# Side-chain replacements in a minibinder against a DUF4936 protein

An arginine projects from a helix of the target, a DUF4936 domain-containing protein from unclassified Betaproteobacteria, offering a binder both a positive charge and a long aliphatic stem.

Target sequence: MNYYVYYKLDPQAVLVARSRINELFEKIQQQFGVQGRWMRRRDDPTTYMEVYEGVKDETAFEAVMATEGPAVAPNRRLERFVSA

Starting binder sequence: SRRTKRRIRRLLDRAEELAEELKGLPIPKEEVEEIIYDVKVLERRLDKIEATEEETEEAEEEEEKFLKLMKAAVEALKALIRLVRRKARAAAA

Computed backbone of the complex, before any changes:
């Protein structure tokens, strides 16, 4: 399963969020073997996206994201995509 | 207050020093530029706070929230430096 998680960040909160995303990516890599990527929307630079591709254990991943994700940002949107 | 504003300014000065340290580490230049920009956003906010002479409850609350944010920002920069150095040591091994 491929996961795309997006939210808005106040510009003042980005530096702290950057530290917390690095911590989250380490946990996800260790538990699921997936390297996260962190992106900023080109046409709306307050919008950020986390990308996690090739996740096998969907139930465990979604549980970790629900528990650990809020430390990075509030009001998170999670989308699930498969190959077309 | 003047005391809170001075504490925030000292934390901003530390954040700028830590961001400068990142320039000398093996980290993508694009990421360093993003971090420097993030620190400049904090500086602009402090400039506005320092220009405000009012001592209302709302102003003091905003200053205390920003003080907490600046403490967290300094800790975030320290954590990033530790991460970059840890990765650099692992790559050299």
């Amino acid at each position: 399963m491929n996961y795309y998680v997006y939210y808005k960040l106040d510009p003042q909160a980005v530096l702290v969020a950057r530290s917390r995303i690095n911590e989250l990516f380490e946990k996800i890599q260790q538990q699921f073997g997936v390297q996260g990527r962190w992106m900023r929307r080109r046409d709306d630079p307050t919008t950020y996206m986390e990308v996690y591709e090739g996740v096998k254990d969907e139930t465990a991943f979604e549980a970790v994201m629900a528990t650990e994700g809020p430390a990075v940002a509030p009001n998170r949107r999670l989308e699930r995509f498969v190959s077309a | 207050s003047r005391r809170t504003k001075r504490r925030i300014r000292r934390l901003l000065d530390r954040a700028e020093e830590l961001a400068e340290e990142l320039k000398g580490l093996p980290i993508p230049k694009e990421e360093v530029e993003e971090i420097i920009y993030d620190v400049k956003v904090l500086e602009r906010r402090l400039d506005k706070i320092e220009a405000t002479e009012e001592e209302t409850e709302e102003a003091e609350e905003e200053e205390e929230k920003f003080l907490k944010l600046m403490k967290a920002a300094v800790e975030a920069l320290k954590a990033l430096i530790r991460l970059v150095r840890r990765k650099a040591r692992a790559a050299a091994a």

That arginine, target R18, initially paired with D38 and lay against I35, both on binder helix 2. The same helix reached target P11, Q12, V14, L15 and R40, while binder helix 3 ran from target Q12 to E26.

All structures and binding outcomes here were computational predictions, and none was measured. Each design was built on and compared with the parent sequence, the best up to that point, and its replacements were kept only if computed binding went up.

## 1. D38N/L69E

D38N/L69E left computed binding about level, and neither replacement was kept. Binder N38 still rested on target V14 and L15 but lost the salt bridge to R18, while binder E69 gave up leucine's contact with target Q12. A new hydrogen bond from binder E34 to target Y48 may have offset these losses.

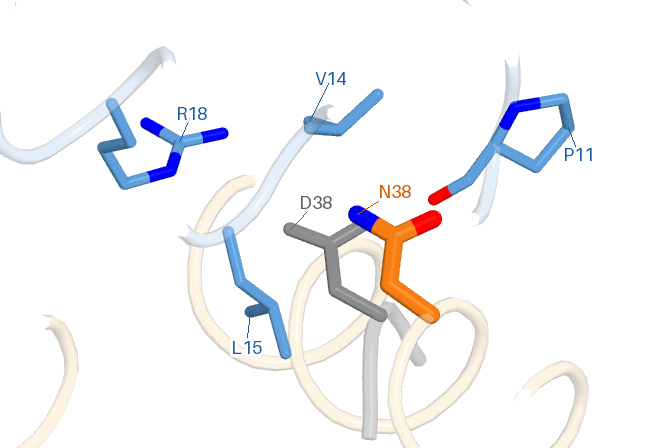
D38N is shown near target P11, V14, L15 and R18, with the old side chain gray, the new one orange and target residues blue. Each close-up shows one of several predicted models, with close polar atoms joined by dashes; some don't hold up in repeat predictions, and the text doesn't count them.

## 2. V39L

Computed binding went down with V39L. On binder helix 2, valine had only grazed target L15. Leucine pressed against it, but binder D38 lost its own L15 contact, suggesting that the larger side chain displaced a neighbor.

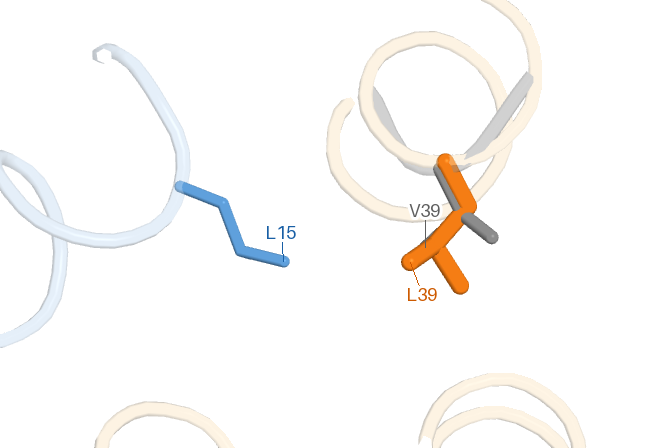
V39L is shown beside target L15.

## 3. A72S/R86W

A72S/R86W lowered computed binding. On binder helix 3, S72 remained at the fringe of target V16, whereas W86 lost arginine's salt bridge to target E26 and found no stable partner. The missing charge pair was the likelier cause, although it was not tested alone.

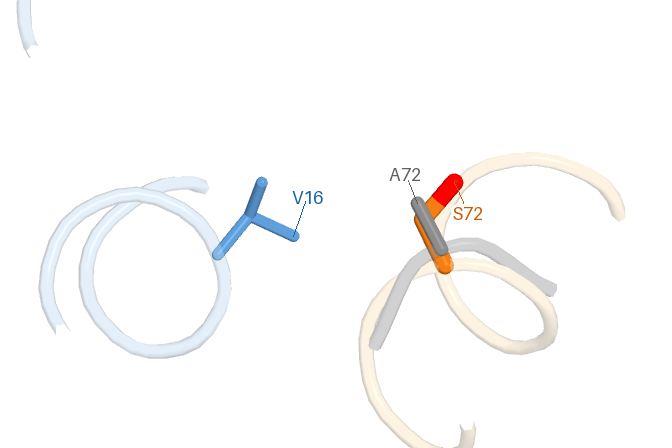
A72S is shown beside target V16.

## 4. A76K/R86Y

With A76K/R86Y, computed binding fell sharply. Binder A76 on helix 3 had skimmed target L15, V16 and S19; lysine lay against S19 and paired with E23, but also approached the target's positive R20. Salt bridges from binder positions 86 and 34 to target E26 and R40 disappeared, so repulsion and lost charge pairs may both have contributed.

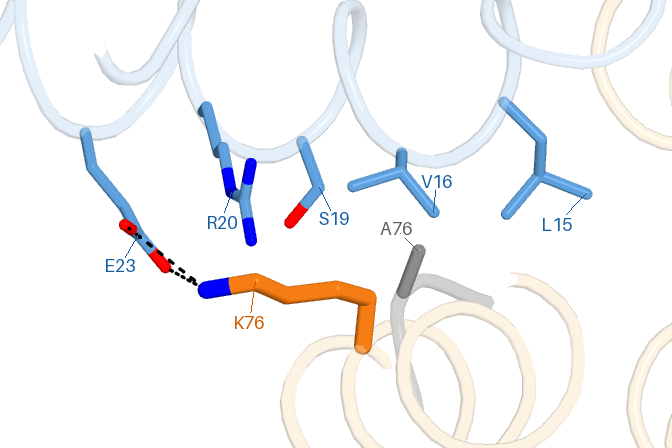
A76K appears with target L15, V16, S19, R20 and E23.

## 5. R44K/L80I

Computed binding went up with R44K/L80I, which became the parent sequence. On binder helix 3, L80 had only brushed target N22, whereas I80 settled against target R18 and S19. Binder position 44 had no lasting contact before or after, so the fit of the β-branched isoleucine was the probable cause, though no design isolated it.

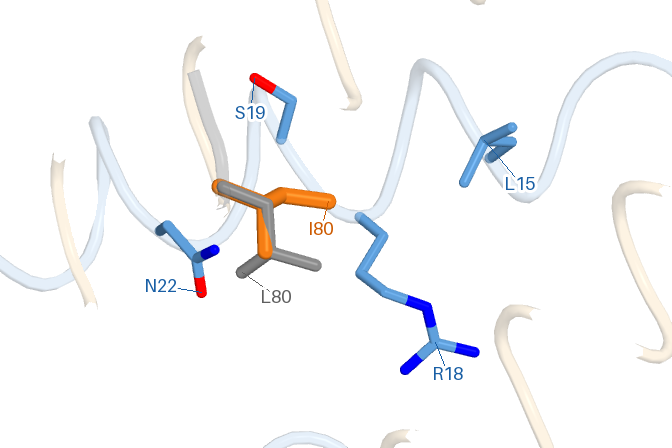
L80I appears with target L15, R18, S19 and N22.

## 6. D38E

D38E raised computed binding and joined R44K/L80I in the parent sequence. Binder E38 preserved the packing against target V14 and L15 and the salt bridge to R18, and binder E31 now paired with that arginine too. The extra methylene may have let both acids sit comfortably around the positive charge.

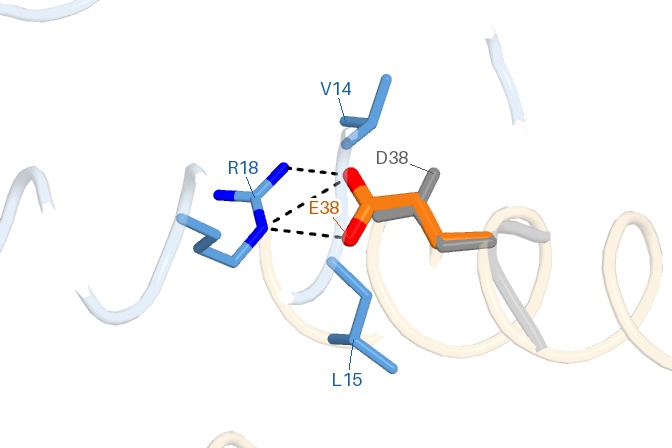
D38E is drawn with target V14, L15 and R18.

## 7. A76W

A76W sent computed binding far down. Binder alanine had sat just off target L15, V16 and S19, but with tryptophan the complex could not be modelled reliably. The indole ring was probably too large for the gap between the helices.

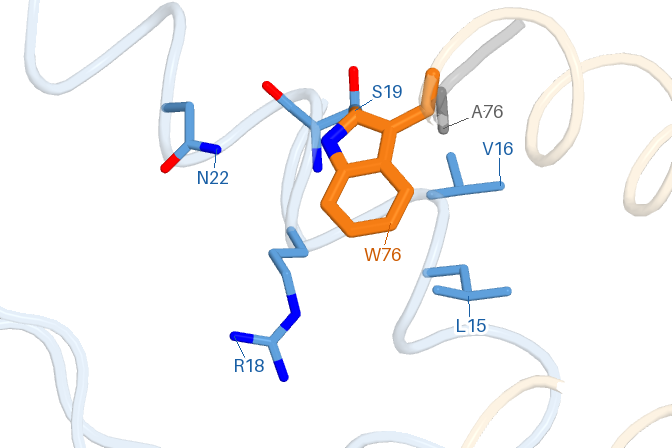
A76W is drawn with target L15, V16, R18, S19 and N22.

## 8. A72F/A76M

Computed binding dropped steeply with A72F/A76M. Where the alanines had scarcely reached the target, binder F72 met target V16 and R20, and binder M76 met target V16 and S19. These added contacts did not explain the drop, although extra bulk may have hindered close seating of helix 3.

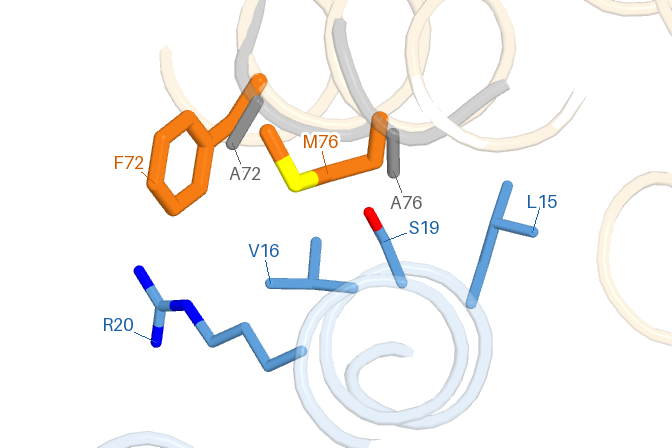
A76M and A72F are shown with target L15, V16, S19 and R20.

## 9. F66S/A73I

A large fall in computed binding followed F66S/A73I. On binder helix 3, S66 lost a faint contact with target Q12, while I73 engaged target L15 more fully than alanine had. Binder V41 and R45 both left target Q12, suggesting that changes on one helix unsettled the other.

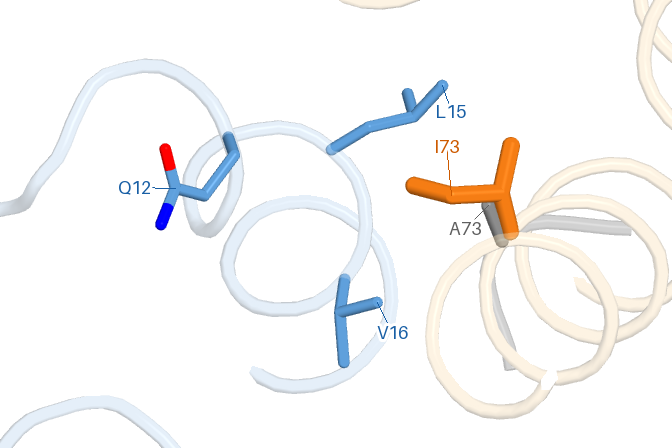
A73I is shown with target Q12, L15 and V16.

## 10. E38W

E38W reduced computed binding greatly. Binder W38 covered target P11, V14 and L15 but could not replace glutamate's salt bridge to R18. Binder V41 lost target P11 and Q12, and binder L77 lost target L15, so the ring apparently gained its place at their expense.

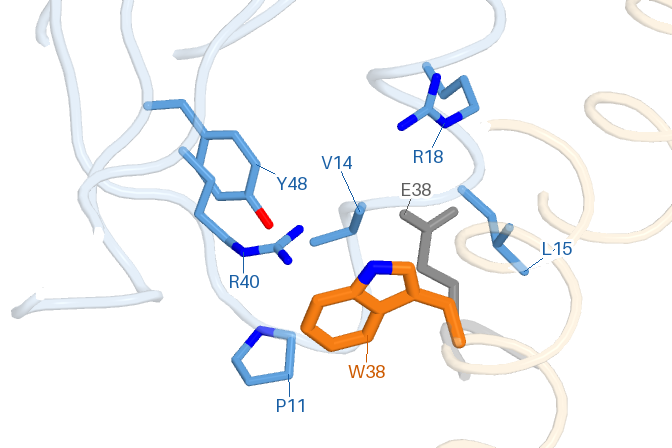
E38W appears with target P11, V14, L15, R18, R40 and Y48.

## 11. E38V/A76W

Computed binding went far down with E38V/A76W. No dependable arrangement of the complex emerged, so new contacts could not be assigned. Valine removed a binder charge facing target R18, but its share was unclear because A76W alone had already caused a large fall.

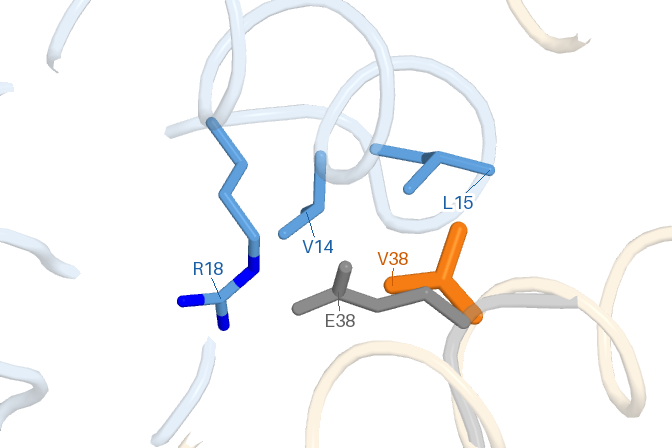
E38V is overlaid on the parent's pose, with target V14, L15 and R18.

## 12. E38F

E38F brought computed binding down. Like tryptophan, binder F38 spread over target P11, V14 and L15 and lacked the R18 salt bridge. Binder V41 lost target Q12 and binder L77 lost target L15, but V41 kept target P11, consistent with a smaller ring disturbing less.

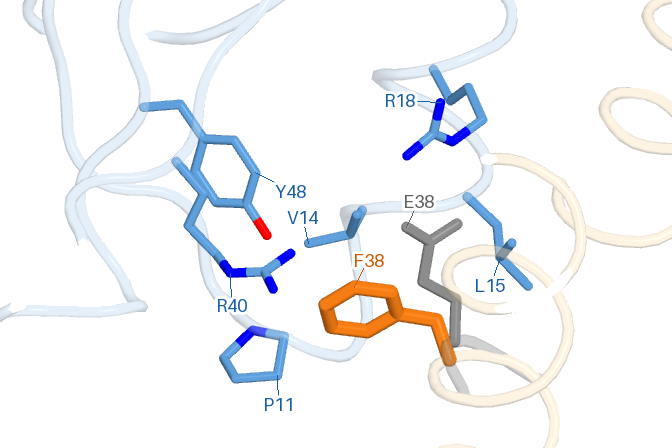
E38F appears with target P11, V14, L15, R18, R40 and Y48.

## 13. E34N/L42Q

With E34N/L42Q, computed binding declined steeply. On binder helix 2, neutral N34 lost the salt bridge to R40 on a target strand. Binder Q42 kept leucine's contact with target Q12 and added a hydrogen bond to its backbone, but binder V41 and R45 withdrew from that residue. The new bond apparently could not repay these losses.

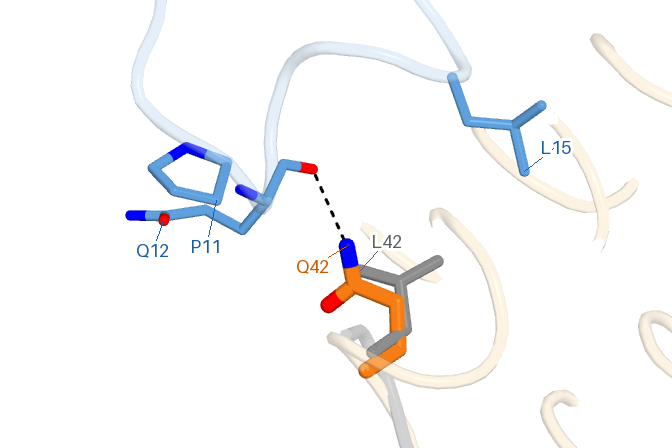
L42Q is drawn with target P11, Q12 and L15.

## 14. E38I/I80T

E38I/I80T cut computed binding heavily. Binder I38 stayed on target V14 and L15 without the salt bridge, and the smaller, polar T80 left target R18 and S19 for a glancing contact with N22. Losing both a charged and a nonpolar partner of target R18 plausibly explained the fall.

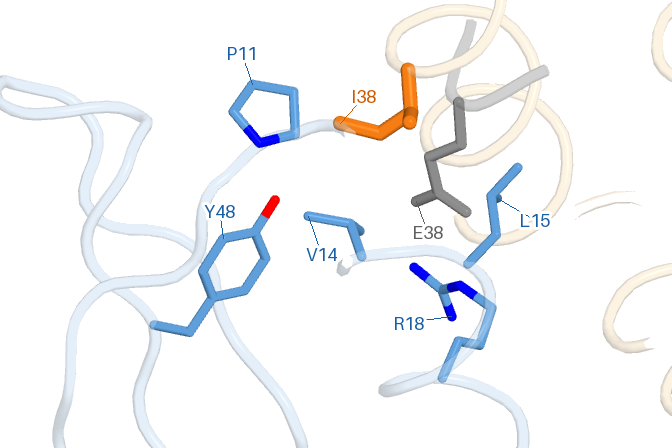
E38I is drawn with target P11, V14, L15, R18 and Y48.

## 15. V41A/L69F

Computed binding was much lower with V41A/L69F. Binder A41 still reached target P11 but no longer Q12, and binder F69 also lost the Q12 contact that leucine had made. Thinner packing around this glutamine was a likely cause, though the two replacements were not separated.

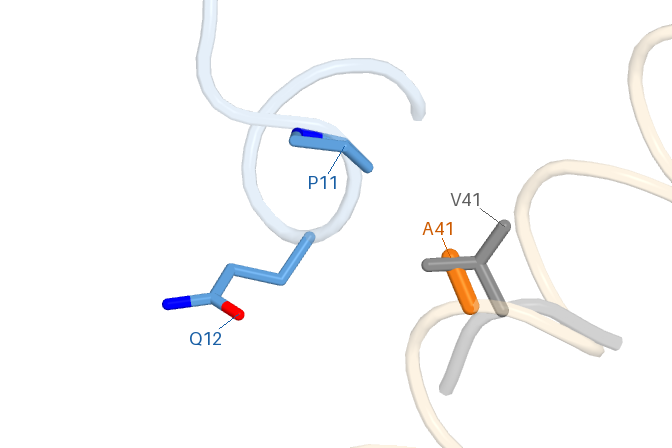
V41A is shown beside target P11 and Q12.

## 16. A72E/I80F

A72E/I80F moved computed binding down. Binder E72 lay more fully against target V16 than alanine had and paired with target R20. Binder F80, however, left target R18 and S19 and merely skirted N22, a loss that may have outweighed the new salt bridge.

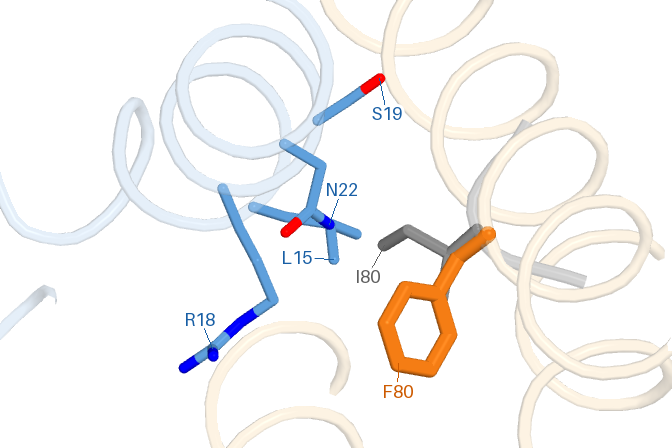
I80F is shown with target L15, R18, S19 and N22.

## 17. L69Q/I80K

Computed binding fell a long way with L69Q/I80K. Binder Q69 kept only marginal contact with target Q12 and V16, binder K80 left target R18 and S19, and binder E31 lost its salt bridge. Flexible polar side chains seemed poor substitutes for aliphatic ones here, and lysine may also have been repelled by target R18.

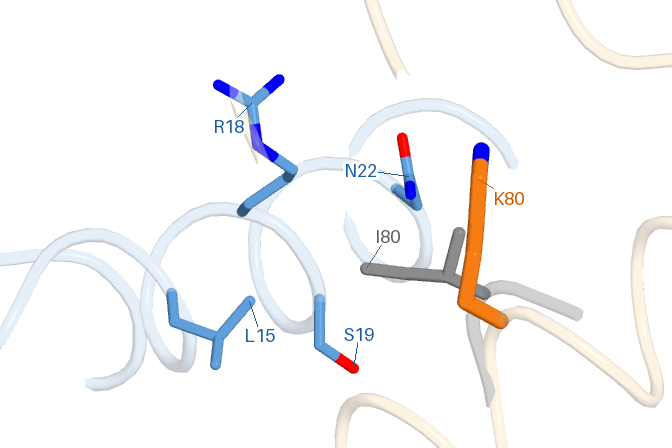
I80K is shown with target L15, R18, S19 and N22.

## 18. E34D/V41L

E34D/V41L decreased computed binding. Binder D34 retained the salt bridge to target R40, while binder L41 kept target P11 but lost Q12, to which binder R45 now hydrogen-bonded. Either the shorter acid or the larger leucine may have fitted less well; the contacts did not settle which.

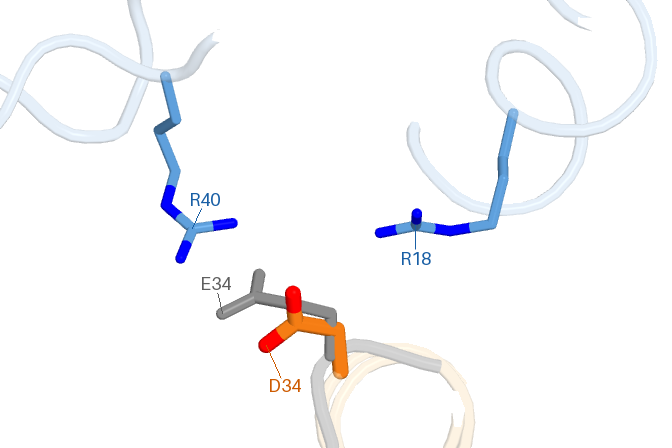
E34D appears with target R18 and R40.

## 19. I35A/L42K

I35A/L42K drove computed binding sharply down. Binder A35 no longer reached target R18, and binder K42 kept little of leucine's contact with target Q12. Binder E34 replaced E38 as a partner of target R18, and binder V41 lost target P11 and Q12, suggesting that helix 2 shifted without its nonpolar supports.

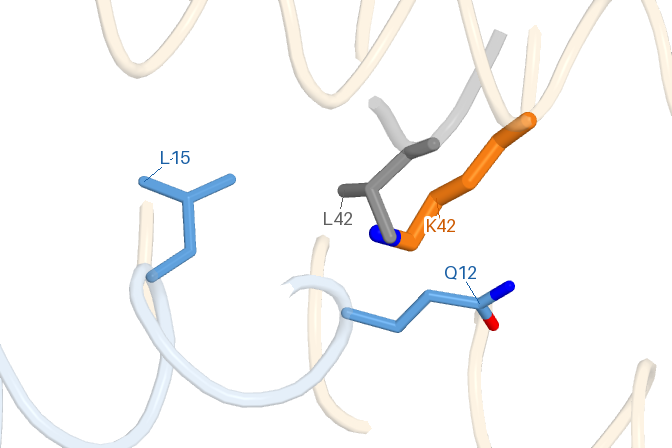
L42K appears with target Q12 and L15.

## Final design and preferences of the target

The best was design 6, carrying D38E/R44K/L80I. Its computed binding was far above that of the starting binder, and its interface was predicted with confidence.

Final binder sequence: SRRTKRRIRRLLDRAEELAEELKGLPIPKEEVEEIIYEVKVLEKRLDKIEATEEETEEAEEEEEKFLKLMKAAVEALKAIIRLVRRKARAAAA

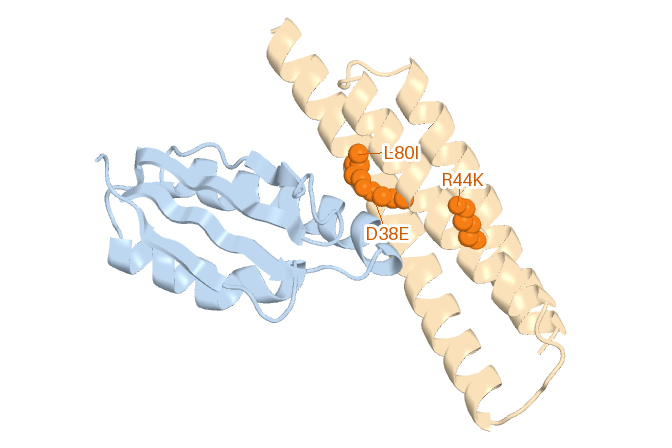
The final complex is shown with the target pale blue, the binder pale orange and side chains that differ from the start as orange spheres.

The predictions favored surrounding target R18 with binder acids, E31 and E38, for its charge, and isoleucines, I35 and I80, for packing. Glutamate was the best residue tried at binder position 38, probably through shape as well as charge, since the design with asparagine lost the salt bridge at no net cost. On either side, the favored binder paired E34 with target R40 and R86 with target E26. Its aliphatic V41, L42 and L69, together with R45, enclosed target Q12, while binder L77 and L83 covered target L15 and N22.

The predictions also favored keeping binder V39 and the alanines at 72, 73 and 76 small. They disfavored aromatic rings at 38, tryptophan at 76 and designs that gave up I80, although many other preferences rested on paired replacements. New contacts were generally not worth the loss of existing ones.